A cysteine on a short helix, with a tyrosine and a phenylalanine on nearby strands, marks this site on a TF-B3 domain-containing protein from Saliceae.

The target sequence, possibly one domain of the protein: MELRPLVPVDEELKHLFTKTLVADDMVDLTLVGDSYAYLTSLPTPVCDEMATKGLQVRMHPPSQRLVTVYYESKDKSFRLLRNDWAAIVKESGFAAGDKIACWACCHGLGGDFSLLIEKVTSDIECG

The starting minibinder, 80 residues long: SKIMKILRYLFELIKDKNADDAVAEFYIDALVHEAGLSEKVYDQLWEAYKKKDAEKFVEIVQKNVDPKYLKPDIMYFALQ

Co-folded model of the target and the binder:
Amino acid sequence: MELRPLVPVDEELKHLFTKTLVADDMVDLTLVGDSYAYLTSLPTPVCDEMATKGLQVRMHPPSQRLVTVYYESKDKSFRLLRNDWAAIVKESGFAAGDKIACWACCHGLGGDFSLLIEKVTSDIECG
Amino acid sequence: SKIMKILRYLFELIKDKNADDAVAEFYIDALVHEAGLSEKVYDQLWEAYKKKDAEKFVEIVQKNVDPKYLKPDIMYFALQ
Repeated sequence: MELRPLVPVDEELKHLFTKTLVADDMVDLTLVGDSYAYLTSLPTPVCDEMATKGLQVRMHPPSQRLVTVYYESKDKSFRLLRNDWAAIVKESGFAAGDKIACWACCHGLGGDFSLLIEKVTSDIECG
Repeated sequence: SKIMKILRYLFELIKDKNADDAVAEFYIDALVHEAGLSEKVYDQLWEAYKKKDAEKFVEIVQKNVDPKYLKPDIMYFALQ
């Protein structure tokens, strides 16, 4: 019998942005802040995919959904595909006025990464 | 350097008649963003790329990008 735990190789978390959601963000999320610098630093096969058909990445728990990250040339920005993001908004209960933080979790040297998006609370216990 | 990696790949793309223009748009934007260049420079680079005019593309890069990123091996490679 072989037990092989699924251990994420969580080498590092890279903070991409923190923002307060507005109404337009409920439908379409642009990856702002440090996202551009991070995403354009990835290996060329990864960037090529984001520039063309979009790159599927996994959301970090609790969502765990696959989402598509793509480069929108008209706006020169990176976005999450609308239907993928809409599902996350619904599942997580995000609303306009909520403050969220977005992180990239890097997996190895090949440019594989996952996204972690969580609501930031001004709470009594910090992490 | 990130700028040098972008430049090397762009020079490969401009010499490849089958390169995907969407990839070129991406990397020209990345160069302009990383080197702090203007939208006007983006347009000039994009026009030179579309024409596959490597000499003009290199000229625009040489005029606008900090010389420390313009190593001879990658610049001469662009014109082969």

All structures and effects on binding here are computed by a predictive model, not measured.

The binder's second helix sets Phe26 against target Cys47, Tyr71 and Phe78, while its first helix runs past target Thr40, Thr44 and Asp48. Every substitution is made in the binder, starting from the best design so far, called the parent sequence.

Q: Round 1 is His33Ile. The histidine, on helix 2, rests against target Tyr36. What does a branched hydrocarbon do there?

A: Predicted binding is about the same, so the parent sequence stays. Ile33 still meets the tyrosine. Binder Asp29 gains a salt bridge to target Lys76, perhaps offsetting the hydrogen bonds that it and binder Ala30 lose to target Tyr36.

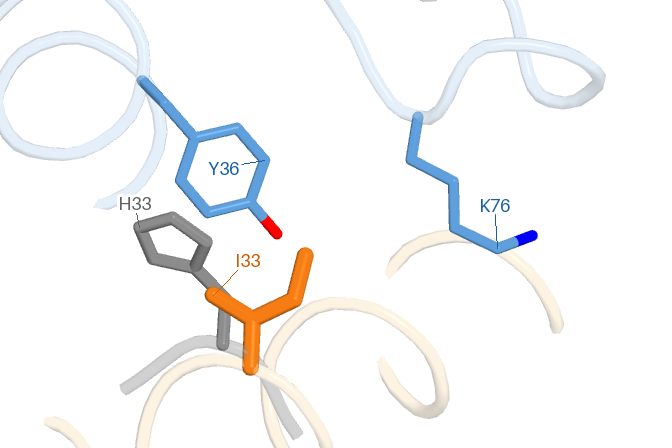
His33Ile, with the old side chain gray, the new one orange, and target Tyr36 and Lys76 blue. The close-ups each come from a single predicted structure, whose polar contacts are dashed; some don't hold up in repeat predictions, and the text doesn't count them.

Q: Round 2 changes the same neighbor of target Tyr36 with His33Asn. How does a small amide fare?

A: It is far less likely to bind, by the model, which cannot place the binder reliably. A short polar group probably covers the tyrosine ring poorly.

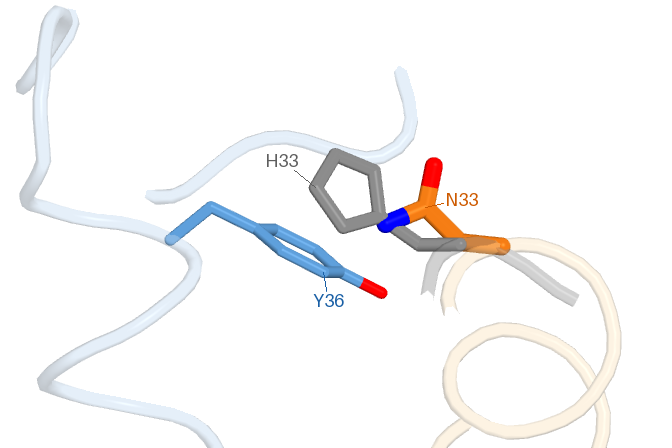
His33Asn beside target Tyr36.

Q: Round 3 combines Asp20Glu and Asp29Glu. Binder Asp20, in a loop, grazes target Thr52; Asp29, on helix 2, hydrogen-bonds to target Tyr36 and Tyr71 and lies against Lys76. What comes of longer acids?

A: The pair comes out behind in the prediction. Glu20 remains peripheral. Glu29 forms a salt bridge with target Lys76 but gives up the tyrosine bonds, and binder Tyr42 loses touch with that lysine. Aspartate's shorter reach may fit better, though neither substitution is tested alone.

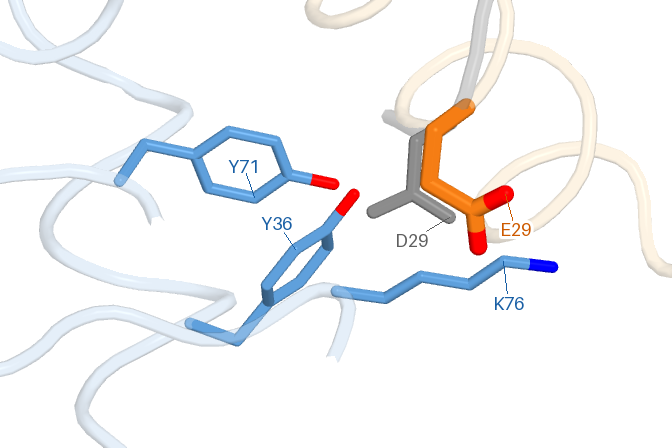
Asp29Glu among target Tyr36, Tyr71 and Lys76.

Q: Round 4 makes Tyr9Arg and Asp73Lys. Tyr9, on helix 1, touches target Thr44 and hydrogen-bonds to Asp48, while Asp73, on helix 5, has no lasting target contact. What does added positive charge do?

A: This design is predicted to bind more tightly and becomes the parent sequence. Arg9 stays against target Thr44 and forms a salt bridge with Asp48. Binder Lys5 and Tyr27 gain hydrogen bonds to the target backbone, while binder Val23 eases off target Asp48. Charge pairing is a plausible cause, but the two substitutions cannot be separated.

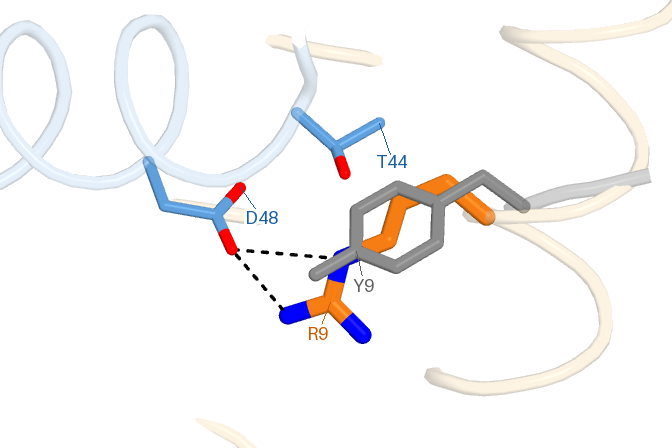
Tyr9Arg with target Thr44 and Asp48.

Q: Round 5 is Tyr27Trp, on helix 2. The tyrosine hydrogen-bonds to target Asp48 and the backbone of Thr44. How does a larger ring compare?

A: It comes out ahead in the prediction and is carried forward. Trp27 keeps a bond to target Asp48 and lies against Thr44 and Cys47, and binder Glu25 gains a hydrogen bond to target Ser73. The indole likely adds nonpolar contact while still offering a hydrogen-bond donor.

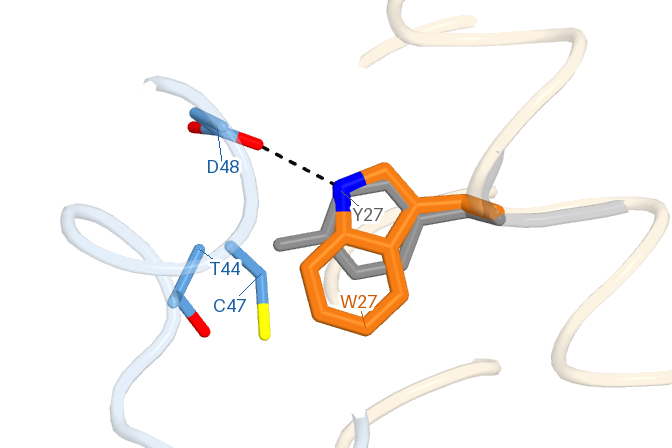
Tyr27Trp with target Thr44, Cys47 and Asp48.

Q: Round 6 tries Val23Ile, where the helix 2 valine only skims target Asp48, Ala51 and Thr52. Does an extra carbon matter?

A: The prediction hardly moves, and valine stays. Ile23 sits closer against target Asp48 and Thr52, but these polar partners may offer a hydrocarbon little.

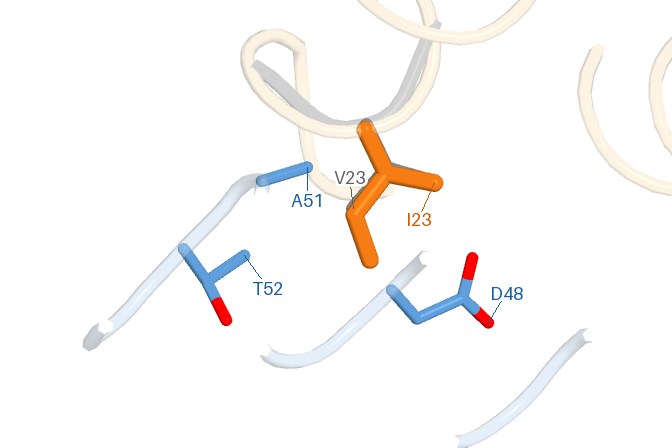
Val23Ile near target Asp48, Ala51 and Thr52.

Q: Round 7 pairs Arg9Thr with Phe26Trp. The arginine bridges to target Asp48, and the phenylalanine nestles among target Thr40, Cys47, Ala51, Tyr71 and Phe78. What follows?

A: A much weaker binder is expected, and no dependable arrangement emerges. Threonine cannot make the salt bridge, and tryptophan may overfill the pocket; either could be responsible.

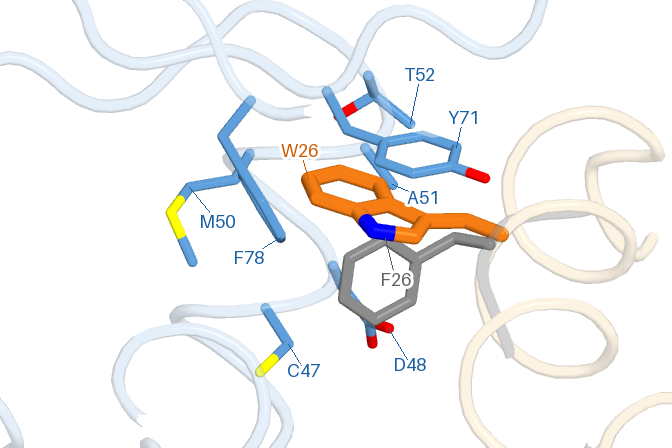
Phe26Trp laid onto the earlier pose, near target Cys47, Ala51, Tyr71 and Phe78.

Q: Round 8 is His33Arg. What happens when a long cation replaces the ring beside target Tyr36?

A: The variant is predicted to bind more weakly. Arg33 touches target Tyr36 and Lys76 and bonds to the latter's backbone, but binder Asp29 loses its backbone hydrogen bond to that tyrosine. The tyrosine seems to prefer a ring or hydrocarbon as its neighbor.

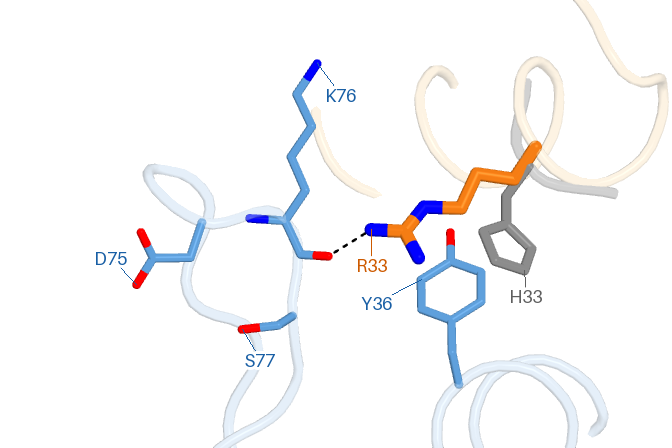
His33Arg with target Tyr36, Asp75, Lys76 and Ser77.

Q: Round 9 makes Lys5Val, on helix 1. The lysine hydrogen-bonds to the backbone of target Thr40, Ser41 and Leu42. How does valine do?

A: By the model, it is less likely to bind. Val5 only brushes target Thr44, presumably lacking both the reach and the amino group to engage backbone carbonyls.

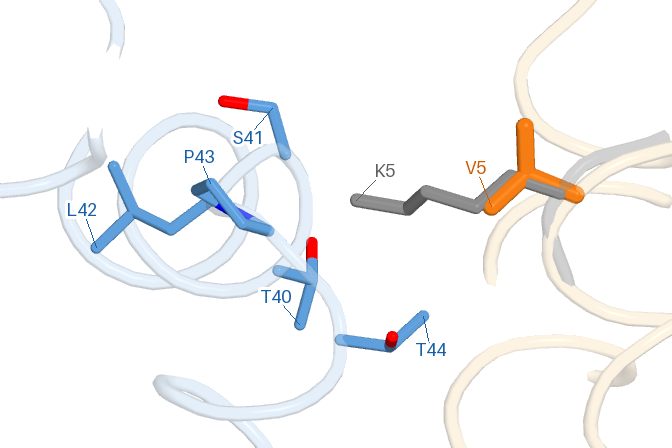
Lys5Val beside target Thr40 through Thr44.

Q: Round 10 brings Glu25Pro and Phe26Leu. The glutamate bonds to target Ser73, and the phenylalanine fills the pocket by target Cys47. What is their joint effect?

A: The prediction is roughly level, and neither is kept. Pro25 touches target Ser73, while Leu26 holds the pocket except for target Thr40. New contacts, including a salt bridge from binder Glu39 to target Lys76, may balance the losses.

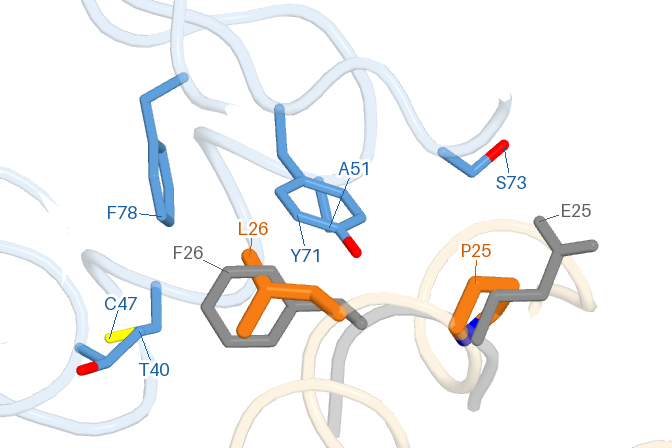
Phe26Leu and Glu25Pro with target Cys47, Tyr71, Ser73 and Phe78.

Q: Round 11 joins Phe26Trp, in that pocket, to Tyr42Glu, on helix 3, where the tyrosine leans on target Lys76. How does this pair compare?

A: It falls far behind in the prediction, without a trustworthy placement. Crowding of the pocket is possible, though losing the tyrosine could also contribute.

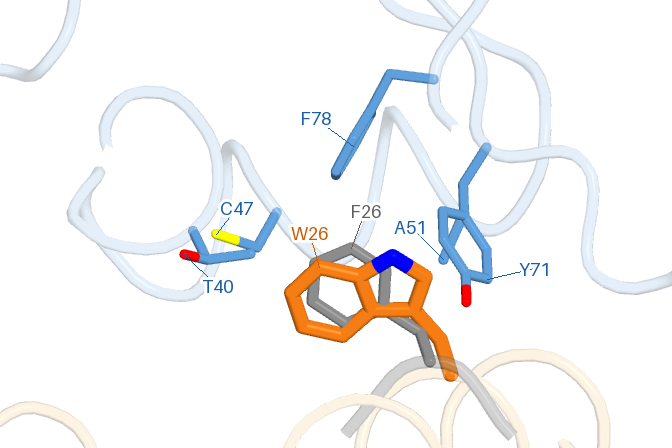
Phe26Trp among target Thr40, Cys47, Ala51, Tyr71 and Phe78.

Q: Round 12 tests Val23Met and Phe26Trp, enlarging both the pocket residue and the valine that skims target Ala51. What results?

A: Binding is much less likely, by the model, and the binder's position is uncertain. Every design with Trp26 has fared similarly, which suggests a size limit without isolating it.

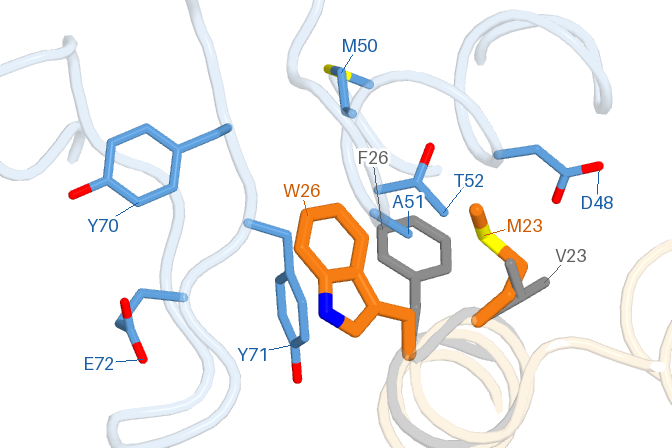
Phe26Trp and Val23Met laid onto the earlier pose, near target Asp48, Ala51, Thr52 and Tyr71.

Q: Round 13 is Trp27Lys. The indole covers target Thr44 and Cys47 and bonds to Asp48. What does a positive charge do near that acid?

A: Predicted binding is far weaker, with no settled complex. Lysine could in principle pair with the acid, so the missing aromatic surface is the likelier explanation.

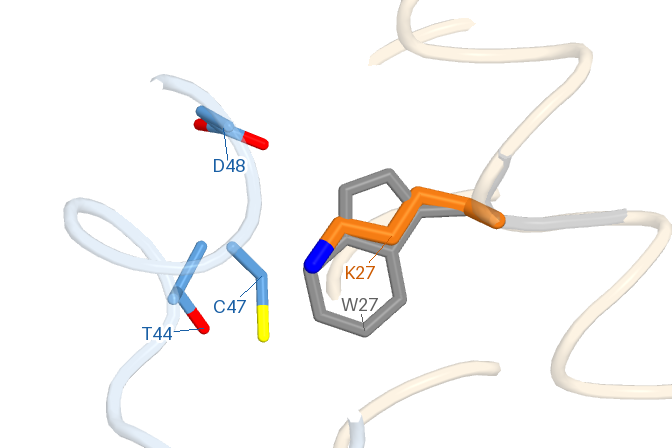
Trp27Lys laid onto the earlier pose, with target Thr44, Cys47 and Asp48.

Q: Round 14 combines Lys5Val with Gln80Asn. The lysine bonds to the target backbone, while the terminal glutamine has no stable target partner. How do they fare together?

A: The design is expected to be a weaker binder. Asn80 makes no lasting contact and Val5 again loses the backbone bonds, which probably explains the result, given round 9.

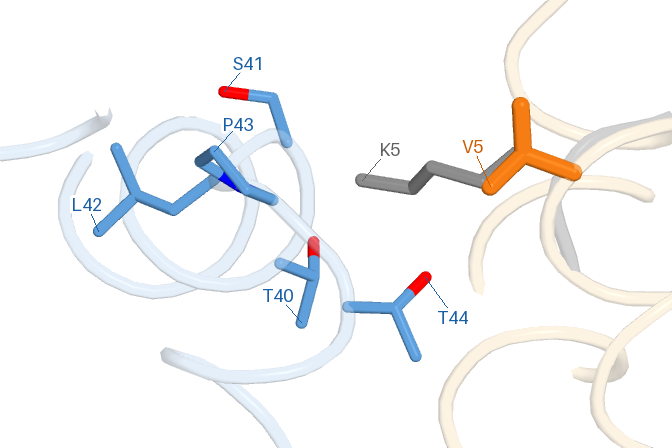
Lys5Val near target Thr40, Ser41, Leu42 and Thr44.

Q: Round 15 makes Ala22Gly and Tyr42Phe. The alanine, on helix 2, grazes target Ala51, and the tyrosine rests on target Lys76. What does trimming both do?

A: The variant comes out behind in the prediction. Phe42 keeps its contact, Gly22 has no steady one, and binder Glu25 loses its bond to target Ser73. Glycine may loosen the helix, but the contacts do not settle the cause.

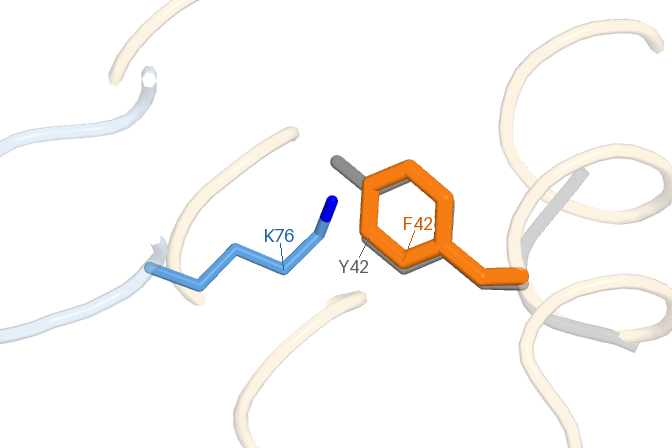
Tyr42Phe beside target Lys76.

Q: Round 16 tries Lys2His and Lys5Leu, on helix 1. Binder Lys2 bonds to target Thr40 and the backbone of Ala37, and binder Lys5 to the backbone just beyond. What is the effect?

A: The design is predicted to bind far more weakly. His2 merely touches target Thr40, Leu5 disengages, and binder Asp29 loses a bond to target Tyr36. Removing both amino groups probably unmoors helix 1.

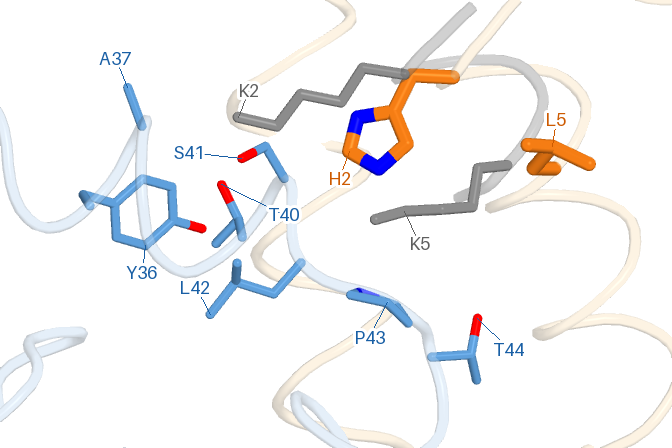
Lys2His and Lys5Leu with target Ala37, Thr40, Ser41 and Leu42.

Q: Round 17 pairs Phe26Leu with His33Val. How do aliphatic groups compare with the rings in the pocket and against target Tyr36?

A: Expected binding is essentially unchanged, and the parent sequence stands. Leu26 retains most of the pocket and Val33 still meets the tyrosine, so nonpolar contact apparently suffices at both positions.

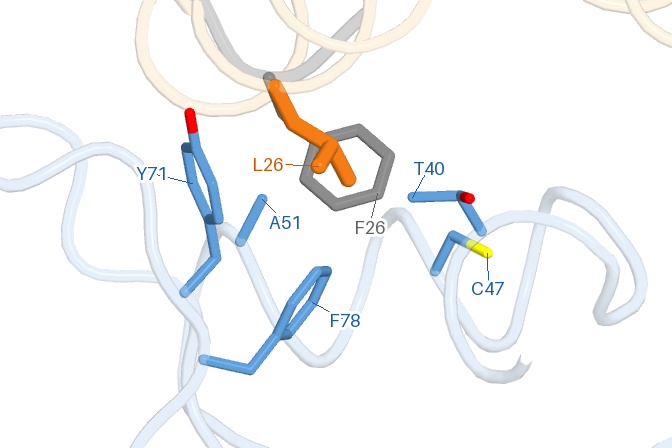
Phe26Leu among target Thr40, Cys47, Ala51, Tyr71 and Phe78.

The best design is that of round 5, carrying Tyr9Arg, Tyr27Trp and Asp73Lys. It comes out far ahead of the start in the prediction, with a confidently modelled interface.

Its sequence: SKIMKILRRLFELIKDKNADDAVAEFWIDALVHEAGLSEKVYDQLWEAYKKKDAEKFVEIVQKNVDPKYLKPKIMYFALQ

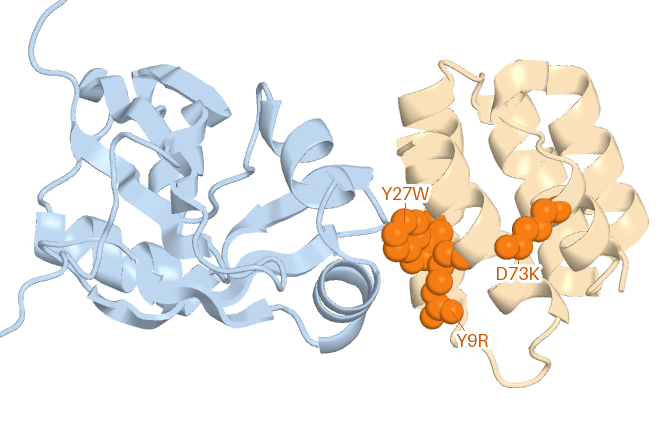
The final complex, with the target pale blue, the binder pale orange, and Tyr9Arg, Tyr27Trp and Asp73Lys as orange spheres.

On the binder's first helix, the predictions favor long, positive side chains: Lys2 and Lys5 for the target backbone, and Arg9 for target Asp48, although that arginine arrives only together with binder Lys73.

On the second helix, they favor tryptophan at position 27, over target Thr44 and Cys47, and phenylalanine or leucine at 26, in the pocket by target Tyr71 and Phe78. Position 29 appears to suit a short acid that bonds to the target's tyrosines, while 33 accepts histidine, isoleucine or valine against target Tyr36. Binder Glu25 and Tyr42 line the edge, at target Ser73 and Lys76.

The predictions disfavor hydrocarbons at binder position 5, lysine at 27, asparagine or arginine at 33 and, judging from paired substitutions only, tryptophan at 26.